Fitting a minibinder to a clostridial MarR regulator

The starting design is a 63-residue minibinder that lays two helices and their connecting loop against a MarR-family DNA-binding transcriptional regulator from Clostridia. All structures and shifts in binding here are computed, and none is confirmed by experiment.

Target sequence: MDKVQALNELWHIVGMRMKSEMCSGKYPAILSISMIELSILETVERYPNCMMKKVSELLGLPKSTLTSAAKRLEAKGYLRRSQSDSDKRAYNLELTEWGAQAQTEHREIEKSIFENLLQQLNTEETSIFLELFTKAVN

Starting binder: SELEKILAELEAGIEETEKEYEEVVENYDDEEPEVMKILSSLTETNNGLQIAKAKVQAAIAAQ

Predicted complex (target, then binder):
Amino acid sequence: MDKVQALNELWHIVGMRMKSEMCSGKYPAILSISMIELSILETVERYPNCMMKKVSELLGLPKSTLTSAAKRLEAKGYLRRSQSDSDKRAYNLELTEWGAQAQTEHREIEKSIFENLLQQLNTEETSIFLELFTKAVN
Amino acid sequence: SELEKILAELEAGIEETEKEYEEVVENYDDEEPEVMKILSSLTETNNGLQIAKAKVQAAIAAQ
């Protein structure tokens, strides 16, 4: 089997497990939002008080796609607008408490998935895996 | 039960709030300052309702 294809197959297994957890019913804030919407929440959390243009640049999304998704998130109570300090006609994006809850749930899902993966490895195997993975991603 | 009635009321409020938000965006310029104040109020209302709904759902599950 091609090594790149083998890695891709493992990646898909992890992705399917994450999708299954998101749909499990244990995570009410994340259940209601799309993957694009989740990416926007993560970006806004990482860059607090960011402007819409900054989010568009970071995610590589067309402005119309981003504008529509952000308005849906605002309508659903995940994002709020705040007035930009530098331009009164512009606004920044912030997470609401509900938006922050969605991000907390996202992190809990990732933790659950990775804890389950590492349970398949003993202590020595875990150390080797993390060392090699760190080398590969840096 | 009383918690289930409260949950139903919260769900109805969320649906109405989201519908109102969509109607405002459809009919007005959402970058006008007074329109933005209305939209911000609706966003904060939904945020509060979602948090309240999650707390009620947790209380029902704990019964």

The binder's first helix sets Tyr21 against target Glu74 and Ala75. In the loop, Asp30 forms salt bridges with target Lys71 and Arg81. The second helix runs past the target's Arg80 and Gly77 to its Glu97 and Trp98. Each mutant changes the binder and is compared with the reference, the best design so far.

What does changing tyrosine 21 to glutamine and aspartate 30 to methionine do to binding? Predicted strength falls sharply. The mutant cannot be placed reliably, so its contacts are unknown. It gives up both the ring against target Glu74 and Ala75 and the charge that pairs with Lys71 and Arg81, and either loss could matter.

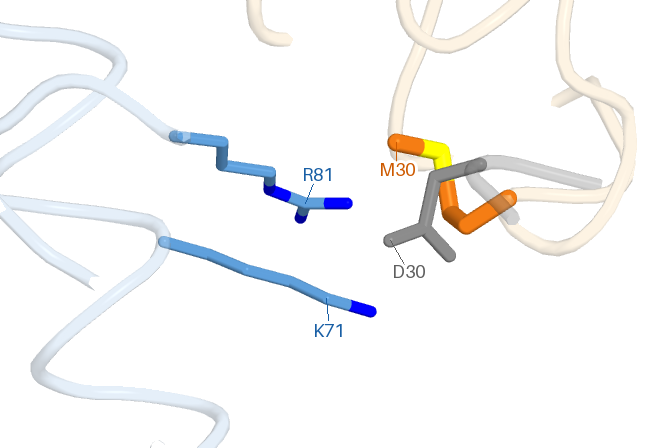
Aspartate 30 to methionine, overlaid on the reference pose by target Lys71 and Arg81, with the old side chain gray, the new orange and the target blue. Here and below, any dashes link polar atoms that lie close in one sampled model; only those that persist from model to model count as bonds in the text.

Is a mutant with asparagine 46 to methionine and isoleucine 51 to phenylalanine worse than the reference? No, it is predicted to be better. On the second helix, Met46 loses a hydrogen bond to the target's Ala75 backbone but still lies against Lys76 and Gly77. Where Ile51 touches only target Glu97, Phe51 also reaches Trp98 and Gln101, plausibly burying more surface. Both changes carry forward.

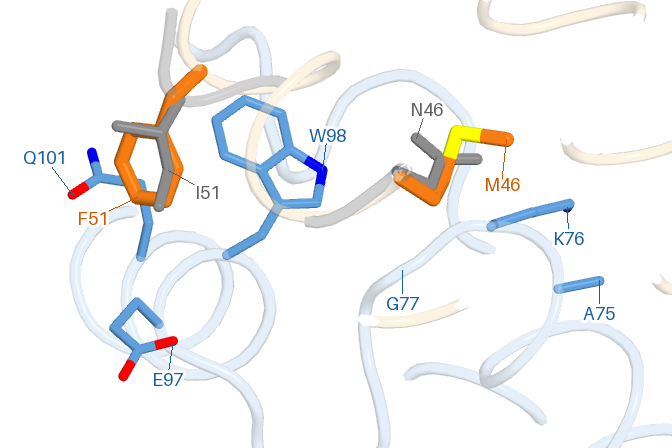
Asparagine 46 to methionine and isoleucine 51 to phenylalanine, with target Lys76, Gly77, Glu97 and Trp98.

Is the binder improved by glutamate 18 to leucine and threonine 43 to serine? It appears not; modelled binding is about the same, and the reference stays. Leu18 touches target Ala75 just as the glutamate does. Ser43 keeps the hydrogen bond to the target's Glu74 backbone and adds one to Leu79, but leaves Arg80.

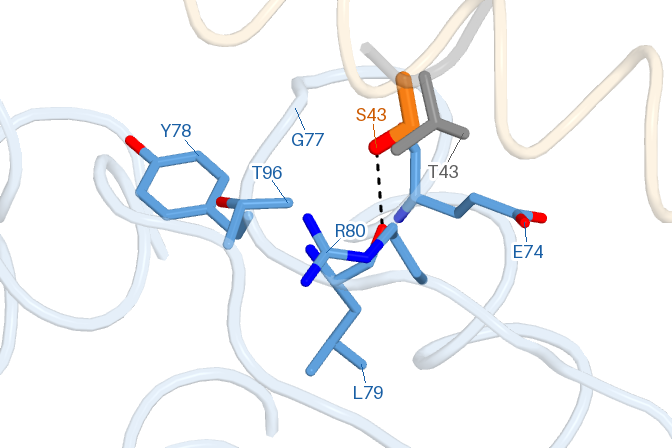
Threonine 43 to serine, with target Glu74, Leu79 and Arg80.

Say we change glutamate 18 to tyrosine and leucine 39 to arginine: gain, loss or no real change? A predicted loss. Tyr18 keeps the contact with target Ala75. Arg39 pairs with target Glu74 but brings positive charge near Arg81, which the leucine only grazes. Repulsion may explain why binder Asp30 loses its bonds to that arginine.

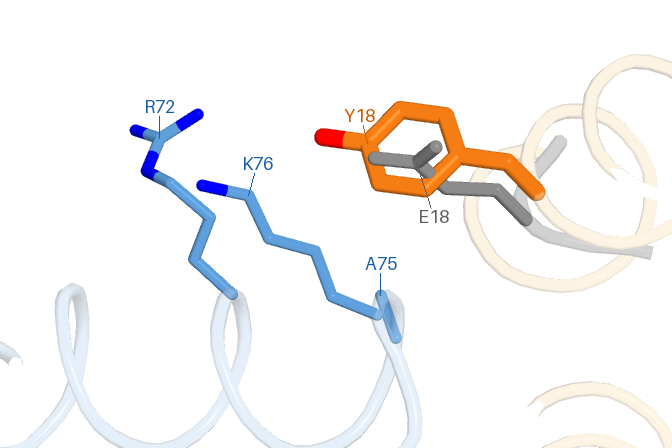
Glutamate 18 to tyrosine, with target Arg72, Ala75 and Lys76.

Should we expect tyrosine 21 to histidine and glutamate 32 to lysine to keep, gain or lose binding? A large loss is expected, and no dependable pose emerges. Histidine may be too short to reproduce the tyrosine's hydrogen bond to target Glu74, while lysine adds positive charge to the loop near target Arg89.

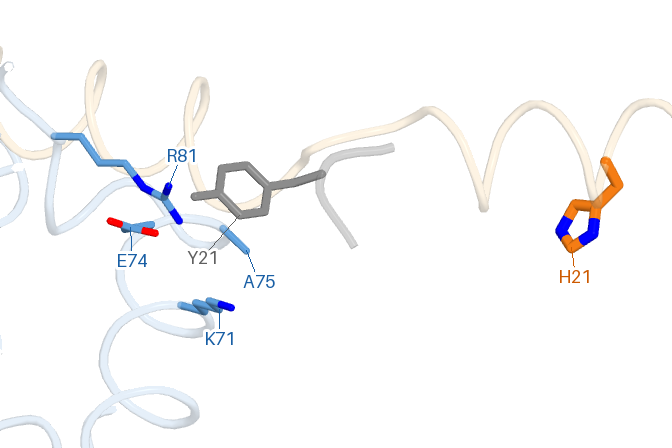
Tyrosine 21 to histidine, overlaid on the reference pose by target Lys71, Glu74 and Ala75.

How do aspartate 30 to methionine and alanine 54 to leucine affect binding? Computed strength drops steeply, leaving the placement uncertain. Leucine might crowd target Pro28 and Trp98, where the alanine sits. However, both mutants carrying Met30 fare badly, which points toward the missing salt bridges to target Lys71 and Arg81.

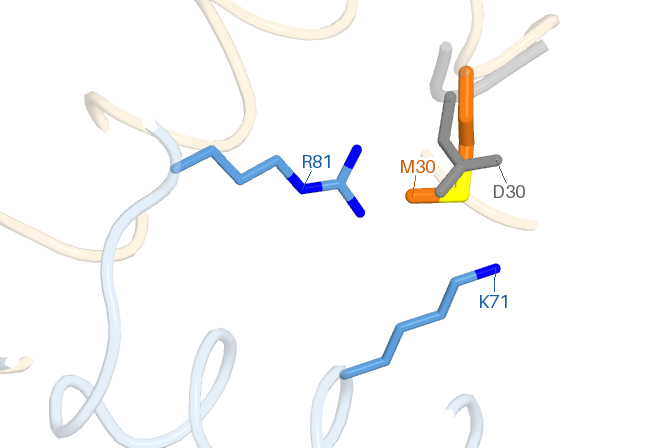
Aspartate 30 to methionine, overlaid on the reference pose by target Lys71 and Arg81.

Is binding worse with proline 33 to alanine and glutamate 44 to alanine? Yes, it is predicted to be far worse, with no trustworthy pose. Alanine cannot make Glu44's salt bridge to target Arg80. Pro33 has no stable target contact, though it may shape the start of the second helix.

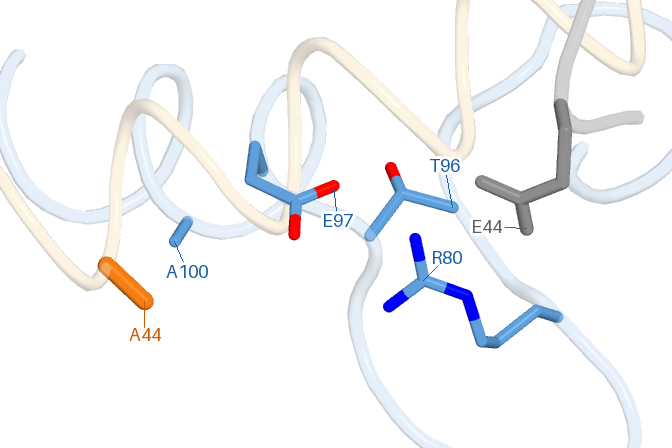
Glutamate 44 to alanine, overlaid on the reference pose by target Arg80 and Glu97.

Do leucine 39 to glutamate and phenylalanine 51 to tryptophan improve the binder? It appears not; modelled binding worsens. Glu39 gains a salt bridge to target Lys71, but binder Asp30 loses its hydrogen bond to target Arg81, and binder Asp29 its pairing with target Arg89. The larger Trp51 still meets target Trp98 and Gln101 but leaves Glu97.

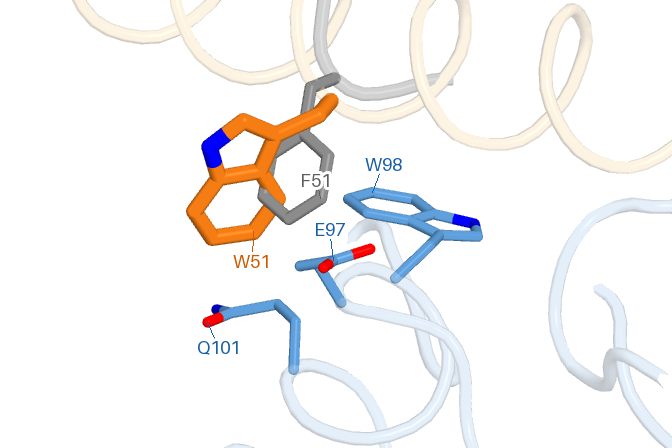
Phenylalanine 51 to tryptophan, with target Glu97, Trp98 and Gln101.

Suppose we change glutamate 22 to tyrosine and asparagine 47 to serine: gain, loss or neither? A predicted gain. Tyr22 gives a previously unengaged first-helix position a contact with target Ala75. The smaller Ser47 drops a hydrogen bond to target Glu97 but retains Thr96 and the Trp98 backbone. Binder Met36 and Thr43 gain packing, suggesting a closer fit of the second helix. This mutant becomes the reference.

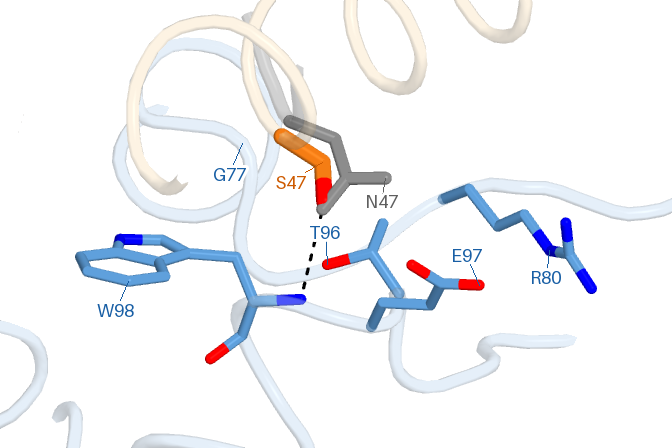
Asparagine 47 to serine, with target Thr96, Glu97 and Trp98.

Is a mutant with glutamate 16 to glutamine and phenylalanine 51 to glycine expected to keep, gain or lose binding? It is expected to lose binding. Position 16 has no lasting contact with the target in either form. The likelier cause is Gly51, which only brushes target Trp98 where the ring covers Glu97, Trp98 and Gln101. Glycine may also loosen the helix.

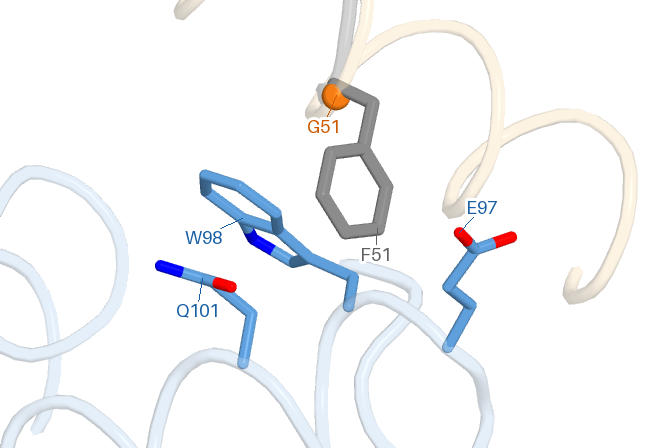
Phenylalanine 51 to glycine, with target Glu97, Trp98 and Gln101.

What is the impact of valine 25 to aspartate and phenylalanine 51 to asparagine? Computed binding strength decreases. On the first helix, Asp25 keeps the valine's contact with target Lys71 and adds a salt bridge to it. Asn51 retains only target Trp98, so the new charge pair apparently cannot make up for the missing ring.

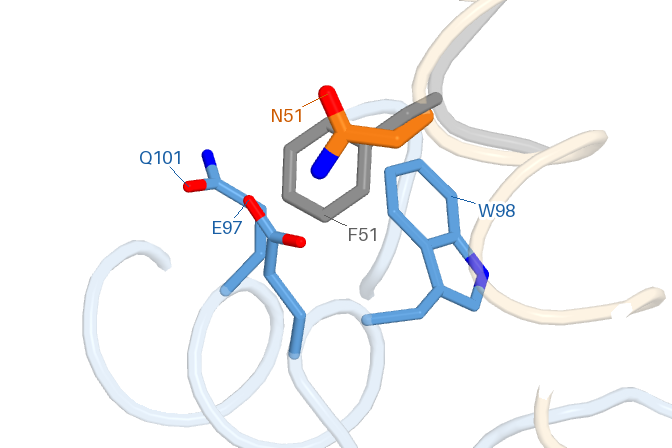
Phenylalanine 51 to asparagine, with target Glu97, Trp98 and Gln101.

Do aspartate 29 to glutamate and phenylalanine 51 to arginine make a worse binder than the reference? Yes, it is predicted to be worse. Arg51 forms a salt bridge with target Glu97 and still touches Trp98, but misses Gln101. In the loop, the longer Glu29 loses the aspartate's pairing with target Arg89 despite having the same charge.

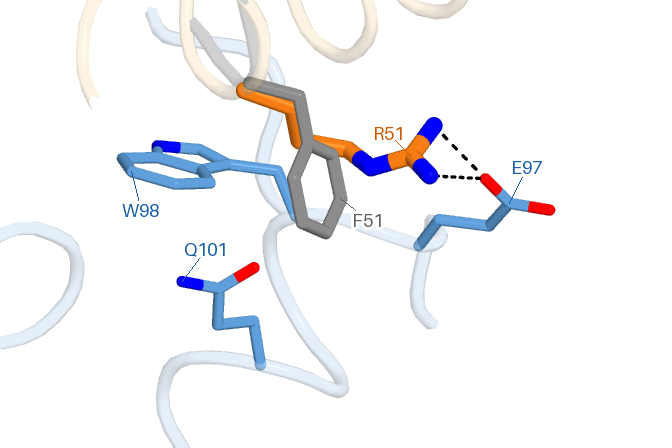
Phenylalanine 51 to arginine, with target Glu97, Trp98 and Gln101.

Is the binder helped by tyrosine 22 to aspartate and phenylalanine 51 to glycine? It appears not; modelled binding worsens greatly. With both rings gone, Asp22 hardly reaches target Ala75 and Gly51 hardly reaches target Trp98. The drop exceeds that of the earlier Gly51 mutant, suggesting that the side chain at 22 matters too.

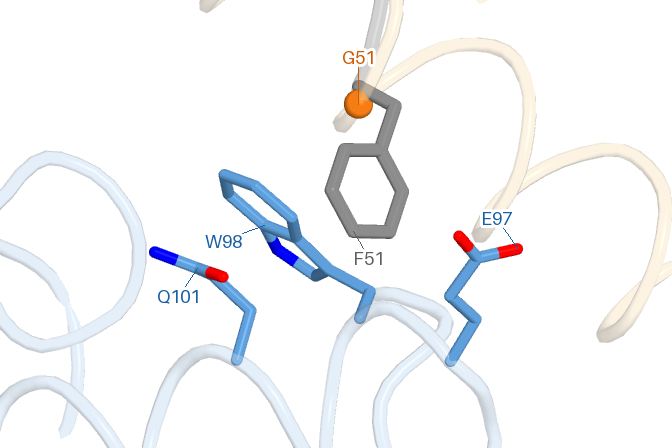
Phenylalanine 51 to glycine, with target Glu97, Trp98 and Gln101.

Say we change glutamate 18 to aspartate and methionine 46 to leucine: does binding rise, fall or hold? It is predicted to fall a long way. The shorter Asp18 all but loses target Ala75. Branched Leu46 lies against that alanine instead of target Lys76 and Gly77, perhaps because it cannot follow the path of the flexible methionine.

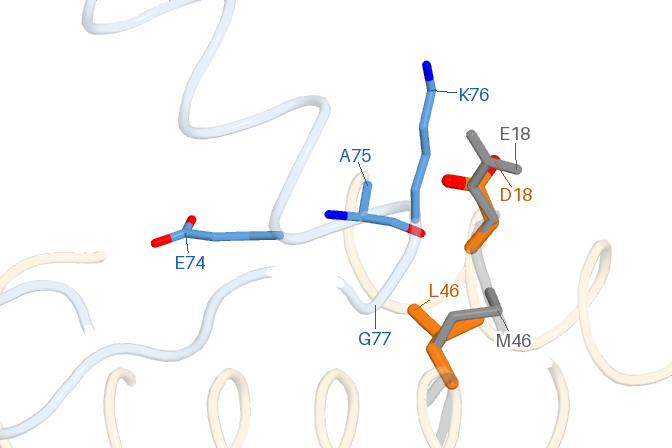
Methionine 46 to leucine and glutamate 18 to aspartate, with target Ala75, Lys76 and Gly77.

Would leucine 39 to glutamate and serine 47 to asparagine keep, gain or lose binding? A loss is expected. Glu39 pairs with target Arg81, and Asn47 recovers its hydrogen bond to target Glu97. Yet target Arg81 loses its hydrogen bond with binder Asp30 and its packing with Met36, and binder Glu44 again sits near the like-charged target Glu97. The new bonds seem to cost more than they bring.

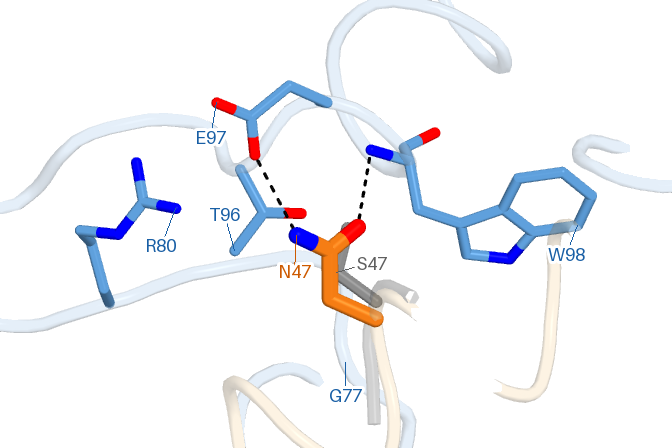
Serine 47 to asparagine, with target Thr96, Glu97 and Trp98.

How does binding respond to glutamate 31 to glutamine and alanine 54 to valine? Predicted strength is essentially unaffected, so neither change is kept. In the loop, Gln31 trades a salt bridge with target Arg89 for a hydrogen bond to its backbone. Val54 rests against target Pro28 and Trp98 as the alanine does.

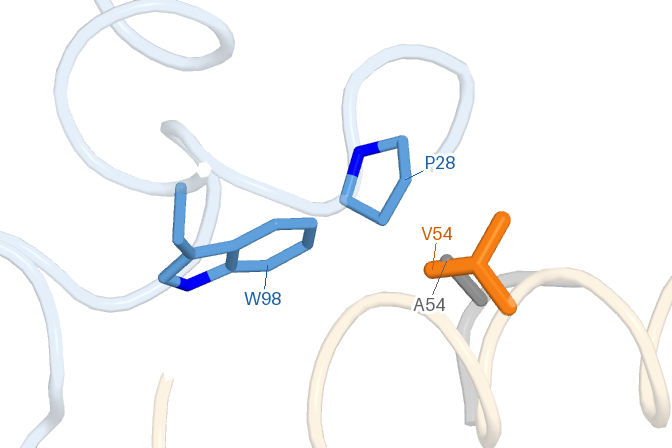
Alanine 54 to valine, with target Pro28 and Trp98.

Is a mutant with aspartate 29 to phenylalanine and threonine 43 to aspartate worse than the reference? Yes, it is computed to be far worse, and its position on the target is unclear. Phe29 cannot form the salt bridge to target Arg89. Asp43 puts a charge where the threonine fits against target Glu74, Gly77 and Arg80, and it lacks the hydroxyl that probably supplies the hydrogen bond to the Glu74 backbone.

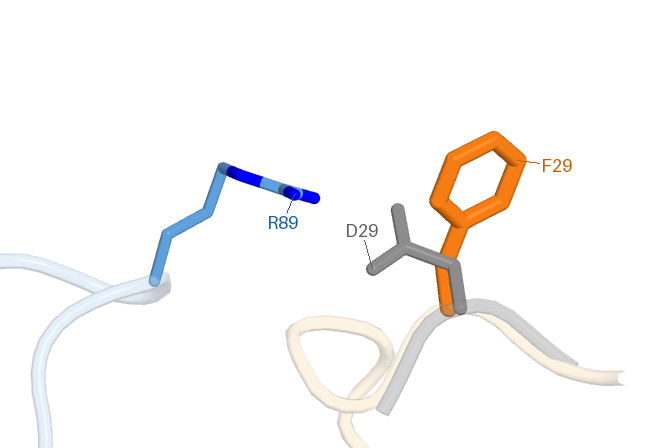
Aspartate 29 to phenylalanine, overlaid on the reference pose by target Arg89.

Is the binder improved by threonine 43 to serine and threonine 45 to arginine? It appears so in the prediction, and both changes carry forward. Ser43 bonds to the backbone of target Leu79 as well as Glu74, giving up some packing but this time staying against Arg80. Binder Tyr21 also gains contact with target Lys71. Position 45 has no settled target contact before or after, and Ser43 appears earlier in a neutral mutant, so the contacts do not fully explain the gain.

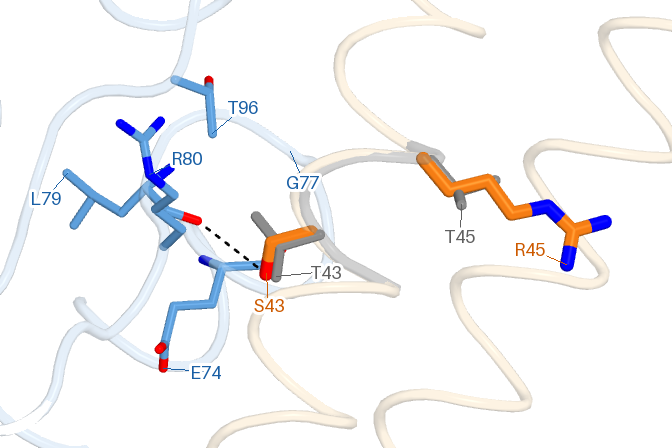
Threonine 43 to serine and threonine 45 to arginine, with target Glu74, Leu79 and Arg80.

Suppose we change aspartate 29 to serine and glutamate 32 to lysine: gain, loss or no real change? No real change is predicted, and the reference stays. Neither new side chain holds onto the target, and binder positions 29 and 31 both lose their salt bridges to target Arg89, which therefore look dispensable. Tolerance of Lys32 here also suggests that His21 causes the large loss when those two come together.

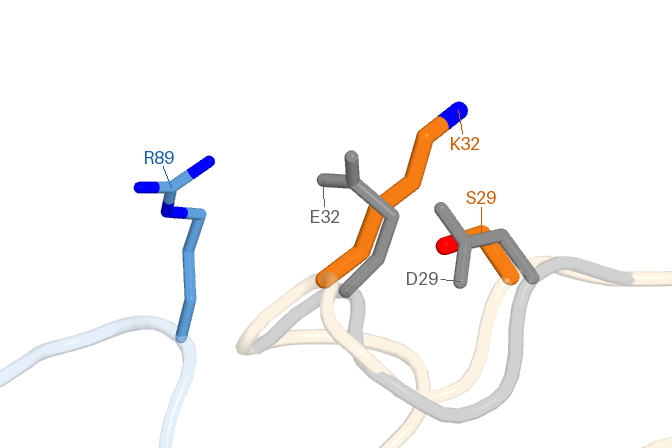
Aspartate 29 to serine and glutamate 32 to lysine, with target Arg89.

The best design overall carries Tyr22, Ser43, Arg45, Met46, Ser47 and Phe51. It is predicted to bind far better than the start, with a confidently modelled interface.

Final binder: SELEKILAELEAGIEETEKEYYEVVENYDDEEPEVMKILSSLSERMSGLQFAKAKVQAAIAAQ

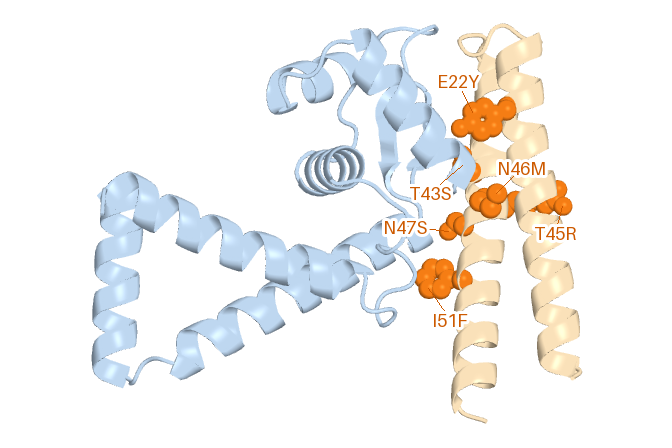
The final complex, with the target pale blue, the binder pale orange and the side chains that differ from the start as orange spheres.

Against this target, the predictions favor tyrosines at binder positions 21 and 22 over target Ala75, the first also bonding to Glu74. They favor acids at 30, facing target Lys71 and Arg81, and at 44, facing target Arg80. Along the second helix they prefer small hydroxyl side chains at 43 and 47 for bonding to the target's backbone, methionine at 46 over target Lys76 and Gly77, and phenylalanine at 51 across target Glu97, Trp98 and Gln101. Alanine or valine suits 54, and the loop acids near target Arg89 appear replaceable.

Because the changes come in pairs, these preferences are inferences. With that caution, the predictions argue against replacing binder Tyr21, Asp30, Glu44 or Phe51, and against a charge at 39, where every mutant tried gains a salt bridge but disturbs the grip of Asp30 on target Arg81.